We start with a nanobody that sits with its CDR3 along a surface loop of its target, a HAD family hydrolase from Gammaproteobacteria, and its CDR1 against a neighbouring helix.

The target sequence: MAKYKLAIFDWDGTILDSIGTIVNSVHGAAKDLNLPILDDQTVKNIIGLRLDTAIGQLYPELSQEELRIFLENYTKHFHFLEKVAPNLYPNVIETLQKLREENILLAVATGKSRVGLDRILNMLGLADFFDATRCADETAGKPDPKMLHELLTQFGLTNKEAIMVGDASFDLQMANNANIDCIAVSYGAQPTSSLKNYSPKYIIDQFNELINHLIIP

The starting nanobody: QVQLQESGGGSVQPGGSLTLSCAASGYSGGFIVMGWFRQAPGKENEGVAAIKNDGIRITYADSVKGRFTISRDNAKDTVYLRMNSLKPEDTAIYYCASGYSLNLDSSLWKYWGQGTQVTVSS

Here is the predicted structure of the unmutated complex.
């Protein structure tokens, strides 16, 4: 019998191997606007936030019009790069299907916009795969726990019956704010040393390790 | 190992009817989306119909709307295509498929059957 009835996942850096695409898209937009090119880890540290919030933190001196232009240029770079190499991390689909076989509901809670998530899900042929999804532009952004509360309400579950899986402090803090257990993945945006500060139940190096933690022998 | 096995193909005169079925096996958690594709001689594979495991969300190609009905029996892991008012242009090899999207773009579908021939001719 599975301990959790709902597993909630971040998208970029947890399920989709997109960290490089995001970093390169930020760099491309920065170059287009003659802005400083930030080091990779500085960019990675904002992955998981709503895009406009994230860019505002990286470049706080941008006017609202300059931010709009940055976001337009970012989107052009991102769409081009995403089409070339839209890869899931290893064994993601197989692992998720095993969890579903154990009657674990599968949901996404992402800083991505609804339009952005639907586009990549359609591109990957996964539009009907998850039991539910929540995007930051439809609700409150991370680390506000509202996305997680909405998912619990939708399925009639308690916070003890769900687990959050993510690659960034925003995911883990969101789970902590909702009193939901969390698992960190080490292969995404933020290093293990940062993720430990948010008290995840486990830190895993490969997605398929979820089977060992979520399915009780 | 996922396996999809079509049956019910054959020859029929224009205006006739056939029902295709596809038995799926090899995945105990069930199949989220099942559907039918077809390939006519000299043409690209095209989507015909898709149905989600709730039995309610369904997509049809425009060319078959009103004539074809997709349904499924989740207890048997079987999907059906009832084809009425058949036309010569419906002649094709019909493939059962399974995936995770109702989009009829064949490149998005993960598992495929071997196909069954449907021939509509006078």
């Amino acid at each position: 019998m599975a301990k959790y009835k709902l597993a909630i996942f971040d998208w970029d850096g947890t399920i989709l191997d997109s960290i490089g695409t995001i970093v390169n898209s930020v760099h491309g937009a920065a170059k287009d606007l003659n802005l400083p090119i930030l080091d990779d880890q500085t960019v990675k540290n904002i992955i998981g936030l709503r895009l406009d919030t994230a860019i505002g933190q990286l470049y706080p001196e941008l006017s609202q019009e300059e931010l709009r232009i940055f976001l337009e240029n970012y989107t052009k770079h991102f769409h081009f790069l995403e089409k070339v190499a839209p890869n899931l991390y290893p064994n993601v689909i197989e692992t998720l299907q095993k969890l579903r076989e154990e009657n674990i509901l599968l949901a996404v809670a992402t800083g991505k916009s609804r339009v952005g998530l639907d586009r990549i899900l359609n591109m990957l042929g996964l539009a009907d795969f998850f039991d539910a999804t929540r995007c930051a532009d439809e609700t409150a952004g991370k680390p506000d726990p509202k996305m997680l509360h909405e998912l619990l309400t939708q399925f009639g579950l308690t916070n003890k019956e769900a687990i959050m899986v993510g690659d960034a402090s925003f995911d883990l803090q969101m789970a902590n704010n909702a009193n939901i257990d969390c698992i960190a993945v080490s292969y995404g945006a933020q290093p293990t040393s940062s993720l430990k500060n948010y008290s995840p139940k486990y830190i895993i190096d490969q997605f398929n390790e979820l089977i060992n933690h979520l399915i009780i022998p | 190992q996922v396996q999809l096995q079509e049956s019910g193909g054959g020859s029929v005169q224009p205006g006739g009817s056939l029902t295709l079925s596809c038995a799926a096996s090899g995945y105990s958690g069930g199949f989220i989306v099942m559907g039918w594709f077809r390939q006519a001689p000299g043409k690209e594979n095209e989507g015909v119909a898709a149905i989600k495991n709730d039995g309610i969300r369904i997509t049809y190609a425009d060319s078959v709307k009103g004539r074809f009905t997709i349904s499924r029996d989740n207890a048997k892991d079987t999907v059906y295509l009832r084809m009425n008012s058949l036309k010569p242009e419906d002649t094709a090899i019909y493939y059962c498929a399974s995936g995770y999207s109702l989009n009829l773009d064949s490149s998005l579908w993960k598992y495929w059957g071997q196909g069954t021939q449907v021939t509509v001719s006078s």

Every structure here is computed, and every verdict on binding comes from a prediction, with nothing measured. Residues are numbered sequentially along each chain, without an antibody numbering scheme, and mutations are always in the binder.

In CDR3, the binder's Y100 packs against target I93, Q97, L126 and F129, hydrogen-bonds to Q97, and pairs its backbone with that of target D128. Binder L102 lies against D128 and bonds to it through the backbone, while binder S101 and L108 rest on target G125. From CDR1, Y27 leans on target Q97 and I32 on target R100. From CDR2, K52 reaches target D128. This is our running best.

We begin with Y100R, which is predicted to impair binding severely. The tyrosine lies among largely hydrophobic target side chains, and with arginine there the nanobody has no reliable placement. A flexible, charged chain is probably a poor substitute for a flat ring on that patch.

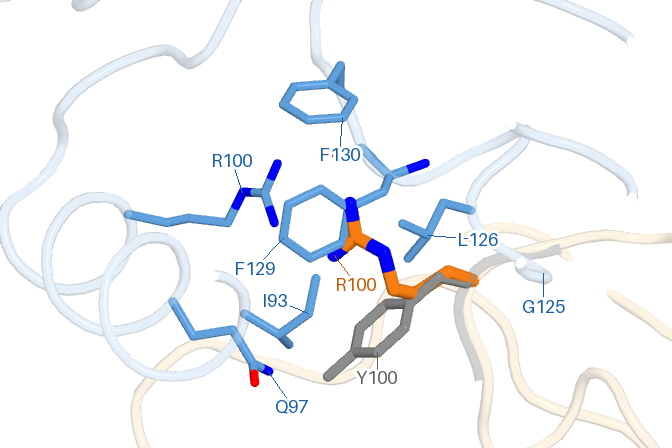
Y100R overlaid on the earlier pose near target I93, Q97, L126 and F129, with the old side chain gray, the new one orange and target residues blue. These views use one predicted model apiece and draw its polar contacts as dashes; the text goes by what most predictions agree on, which may be fewer bonds.

Y100A+L108I comes out far behind in the prediction, with no dependable binding mode. Alanine removes the ring that covers target I93, L126 and F129, and isoleucine moves a branch point in the residue resting on target G125. The missing ring is the likelier culprit, though the two changes are not separated.

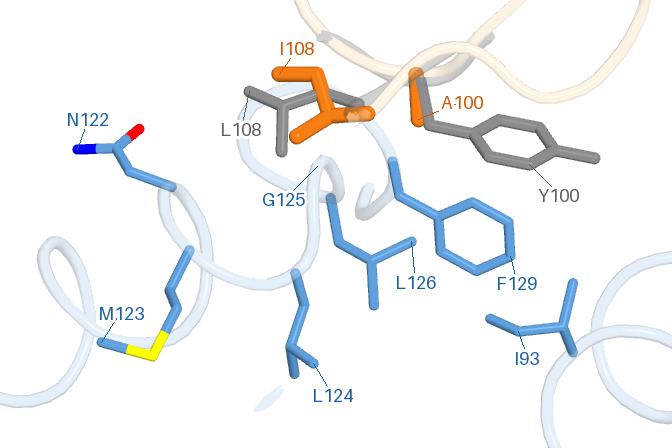
Y100A+L108I overlaid on the earlier pose, with target I93, G125, L126 and F129.

Y100I is predicted to be highly damaging, and the complex is again uncertain. Isoleucine is hydrophobic, so greasiness alone seems insufficient here. Shorter and branched next to the backbone, it may be unable to span the patch from target I93 to F129.

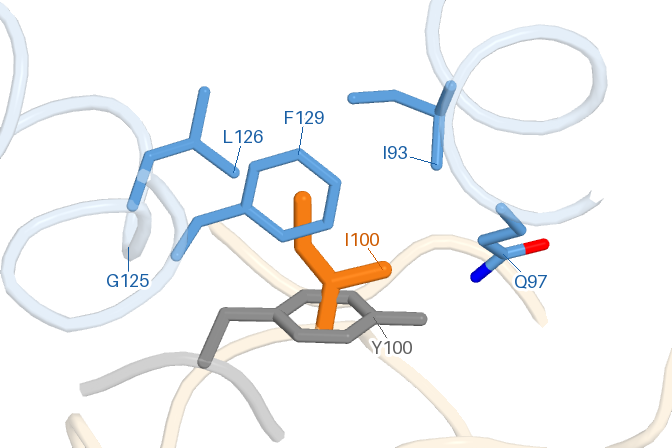
Y100I beside target I93, Q97, L126 and F129.

With Y27W+K52L, the design falls far behind in the prediction and finds no convincing position. Tryptophan adds bulk against target Q97, and leucine takes away a positive charge beside the acidic target D128. Either could be responsible.

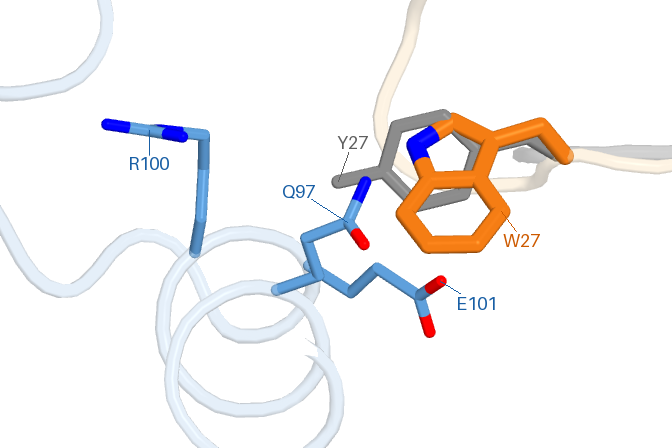
Y27W overlaid on the earlier pose, with target Q97, R100 and E101.

L102I+Y111F is predicted to improve binding. Binder I102 keeps the backbone hydrogen bond to target D128 but not the leucine's packing, and F111 grazes target Q97, where the tyrosine had no steady contact. Elsewhere, binder R57 gains a salt bridge to D128, and binder Y100 stops packing on Q97. The salt bridge may account for the gain, but we cannot credit either mutation alone. Both are carried forward in the new running best.

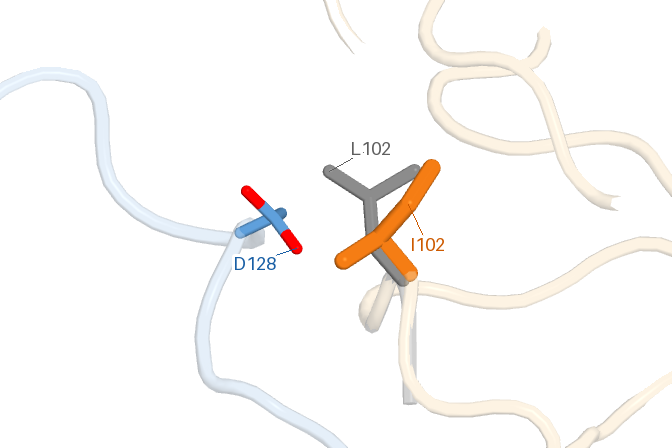
L102I beside target D128.

On that background, Y100H+L108Y is predicted to be very damaging, leaving no trustworthy arrangement of the chains. Histidine offers target L126 and F129 a smaller, more polar ring, while tyrosine may crowd target G125, where the leucine fitted. The blame could lie with either.

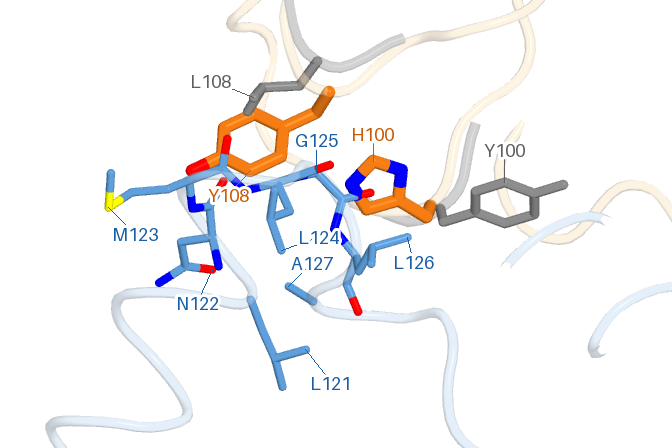
Y100H+L108Y overlaid on the earlier pose, with target L124, G125, L126 and A127.

G29L+Y100F comes out a long way behind in the prediction, and its placement is unresolved. Binder G29 only brushes target R100 and E101, and leucine adds bulk there while restricting the backbone. Phenylalanine keeps the ring at binder position 100 but drops the hydroxyl available to target Q97. This pair alone cannot tell us which change matters.

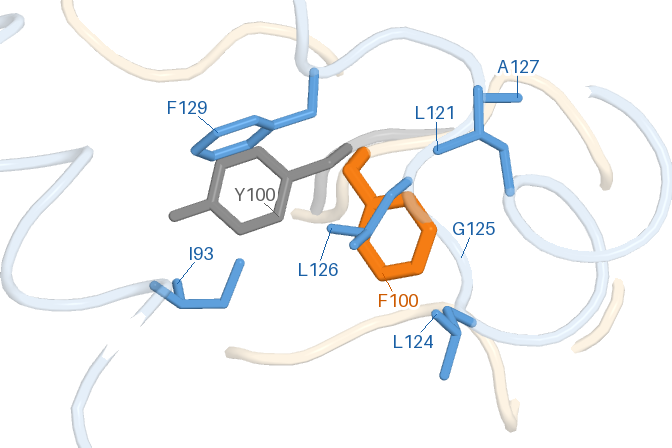
Y100F overlaid on the earlier pose, with target I93, L126, A127 and F129.

S28R is predicted to impair binding greatly. In the running best, this CDR1 serine hydrogen-bonds to target E101 through both side chain and backbone. Arginine might seem a natural partner for a glutamate, yet no credible complex emerges. Presumably the close fit of a short side chain matters more than opposite charge.

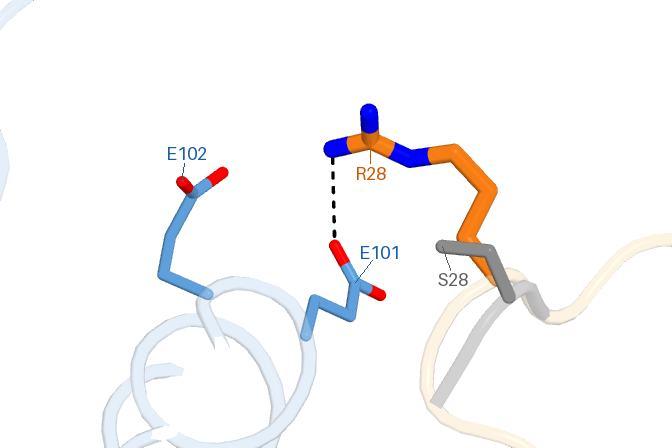
S28R beside target E101 and E102.

For Y27L+S101K, the prediction is heavily damaging, with no clear docking position. Binder Y27 at this stage packs on target Q97 and E101 and hydrogen-bonds to the Q97 backbone, a bond leucine's side chain cannot make. Lysine puts a long, charged chain where a small serine meets target G125. The effects are confounded.

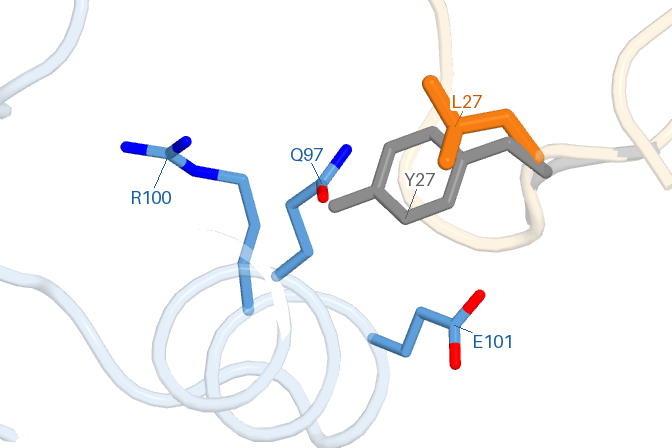
Y27L overlaid on the earlier pose, with target Q97, R100 and E101.

G29R+V33L also lands far behind in the prediction, without a settled binding mode. Both mutations enlarge residues that only skim the target, binder G29 at target R100 and E101, and binder V33 at target D128. Light contact may not mean there is room to spare.

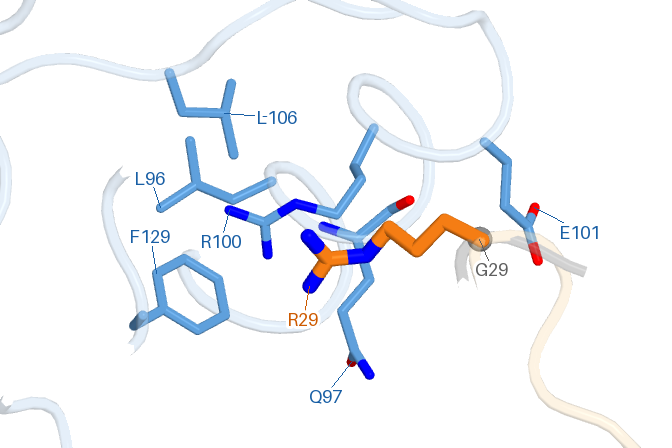
G29R overlaid on the earlier pose, with target Q97, R100 and E101.

Now take Y100F alone, which is predicted to be advantageous. The side-chain hydrogen bond to target Q97 goes, but the ring keeps target L126 and F129 and picks up I93. Its backbone pairing with target A127 and D128 extends to F129. Meanwhile, the backbones of binder S28 and G30 gain hydrogen bonds to Q97, so losing the hydroxyl may free that glutamine for CDR1. The result also points to G29L as the trouble in the earlier pair. Y100F joins the running best.

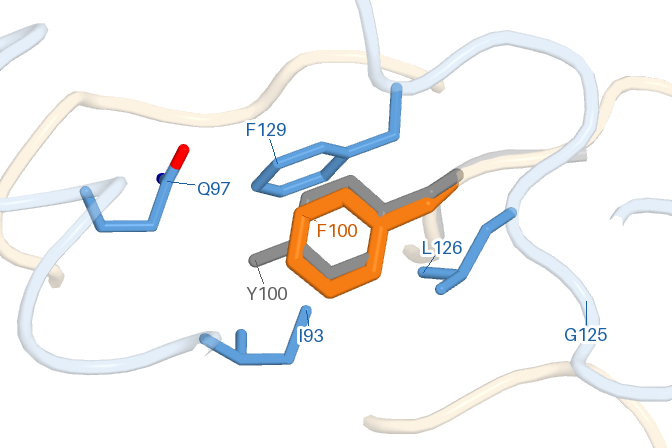
Y100F beside target I93, Q97, L126 and F129.

Y27L by itself comes out ahead in the prediction. The tyrosine packs on target Q97, whereas leucine hardly meets it. The gain appears nearby, where the backbone of binder G29 now hydrogen-bonds to target E101 and to the Q97 backbone. A smaller residue plausibly lets CDR1 settle against the helix. This casts suspicion on S101K in the earlier pair, although the background has since changed. We keep Y27L in the running best.

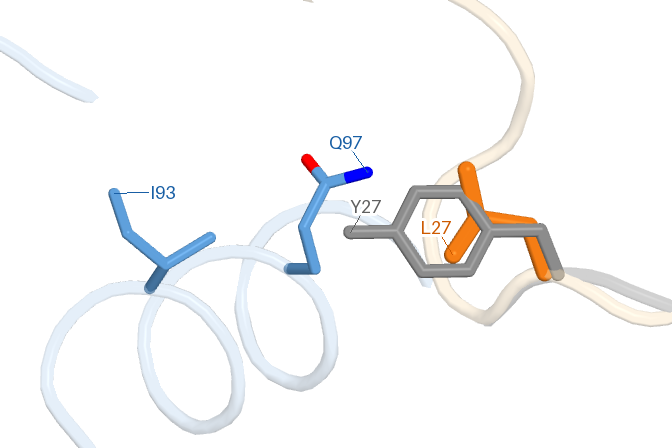
Y27L beside target I93 and Q97.

G30S is predicted to impair binding sharply. The glycine's backbone hydrogen bond to target Q97 gives way to glancing contact with target Q97 and R100, and binder S28 and G29 lose hydrogen bonds to target E101. Even a small side chain seems to disturb the loop, perhaps because it needs a backbone shape that glycine adopts most easily.

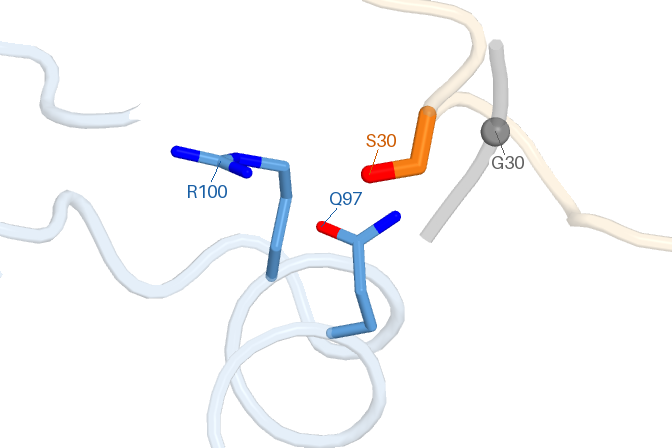
G30S beside target Q97 and R100.

G29L, this time alone, is predicted to be severely damaging. The glycine holds target Q97 and E101 through its backbone, and with leucine the nanobody cannot be placed with any assurance. A side chain here probably obstructs that close approach.

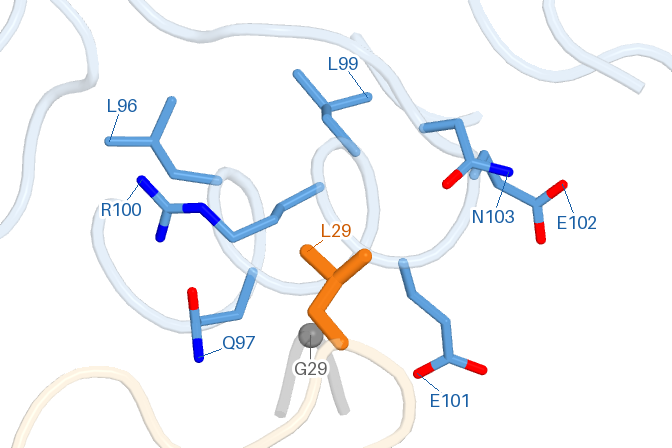
G29L overlaid on the earlier pose, with target Q97, R100 and E101.

G29A+G30S ends up far behind in the prediction, with no well-defined complex. These small substitutions replace both glycines that bond to target Q97. Since G30S is costly by itself, we learn little about alanine alone.

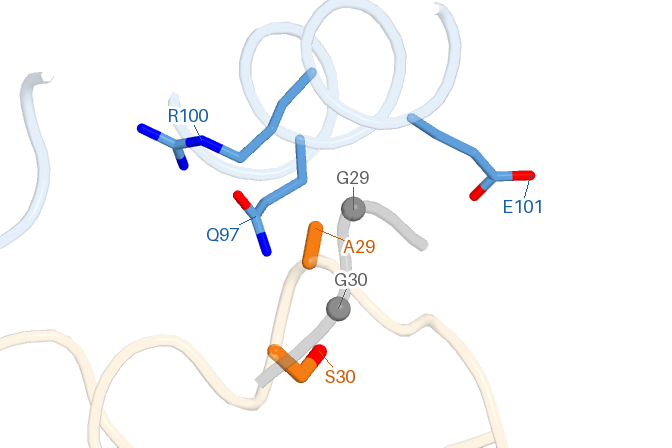
G29A+G30S overlaid on the earlier pose, with target Q97, R100 and E101.

G29R on its own is predicted to impair binding substantially. The arginine packs on target R100, E101 and N103, hydrogen-bonds to the R100 backbone and keeps the backbone bond to E101. Binder S28 adds a backbone bond to E101, and target D128 gains packing from binder I32 and a salt bridge from binder K52. But binder positions 28, 29 and 30 all lose their backbone bonds to target Q97, and binder F100 leaves target I93. The new contacts apparently cannot make up for that grip.

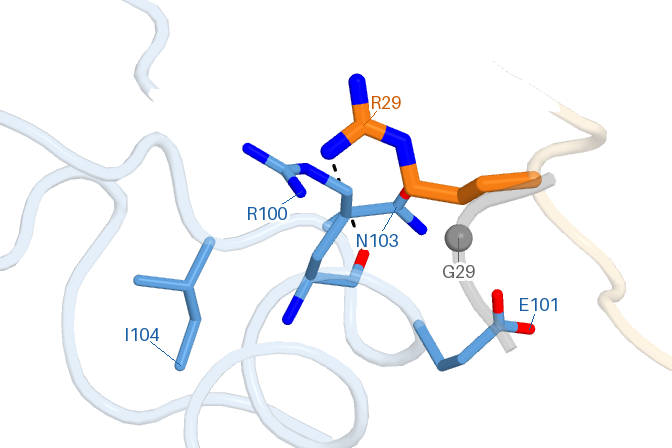
G29R with the old binder overlaid on the new pose, near target R100, E101 and N103.

I32D+I102R is predicted to be strongly damaging, and the docking becomes uncertain. Binder I32 packs on target R100, and binder I102 now packs on target D128 as well as bonding to it. Each replacement offers its neighbour an opposite charge, but exposed salt bridges may not repay lost packing. We cannot apportion the loss between them.

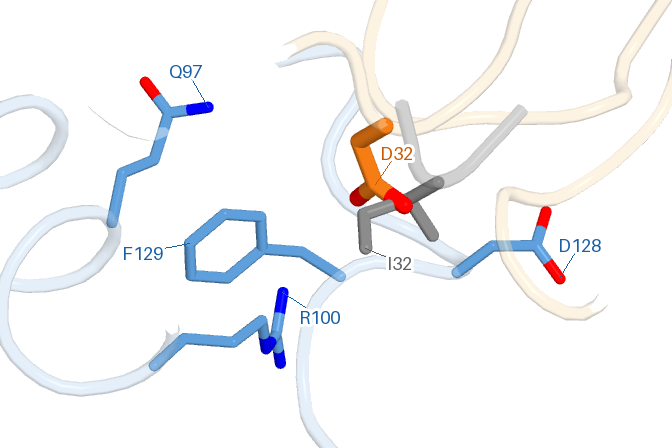
I32D beside target Q97, R100, D128 and F129.

F100M comes out far behind in the prediction, with no reliable fit. The phenylalanine packs across target I93, Q97, L126 and F129 while its backbone pairs with the target loop. Methionine is hydrophobic but flexible, and like isoleucine it probably lacks the broad, rigid face this patch favors.

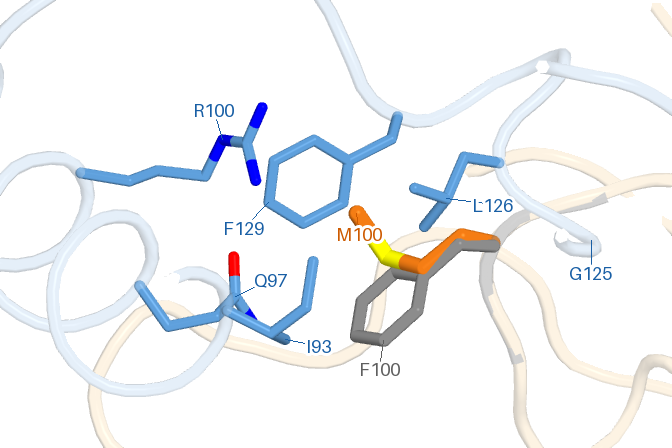
F100M overlaid on the earlier pose, with target I93, Q97, L126 and F129.

The best design overall is therefore Y27L+Y100F+L102I+Y111F. It comes out far ahead of the start in the prediction, with a confidently modelled interface.

Its sequence: QVQLQESGGGSVQPGGSLTLSCAASGLSGGFIVMGWFRQAPGKENEGVAAIKNDGIRITYADSVKGRFTISRDNAKDTVYLRMNSLKPEDTAIYYCASGFSINLDSSLWKFWGQGTQVTVSS

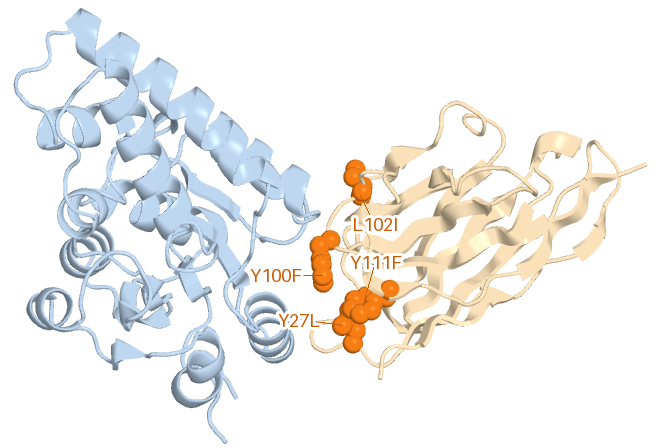
The whole final complex, with the target pale blue, the binder pale orange and side chains that differ from the start as orange spheres.

So what does this target want? The predictions favor a six-membered aromatic ring at binder position 100, phenylalanine over tyrosine, covering target I93, L126 and F129 while the backbone pairs with target A127 through F129. They favor serine at binder position 28 and glycines at 29 and 30, which let CDR1 hydrogen-bond closely to target Q97 and E101, helped by leucine at 27. In the best model, binder K52, R57 and I102 surround target D128, binder I32 packs on target R100, and binder S101 and L108 rest on target G125, though none of these is tested in isolation.

The predictions argue against non-aromatic residues at binder position 100, side chains on those CDR1 glycines, and long charged residues added merely because an opposite charge lies nearby.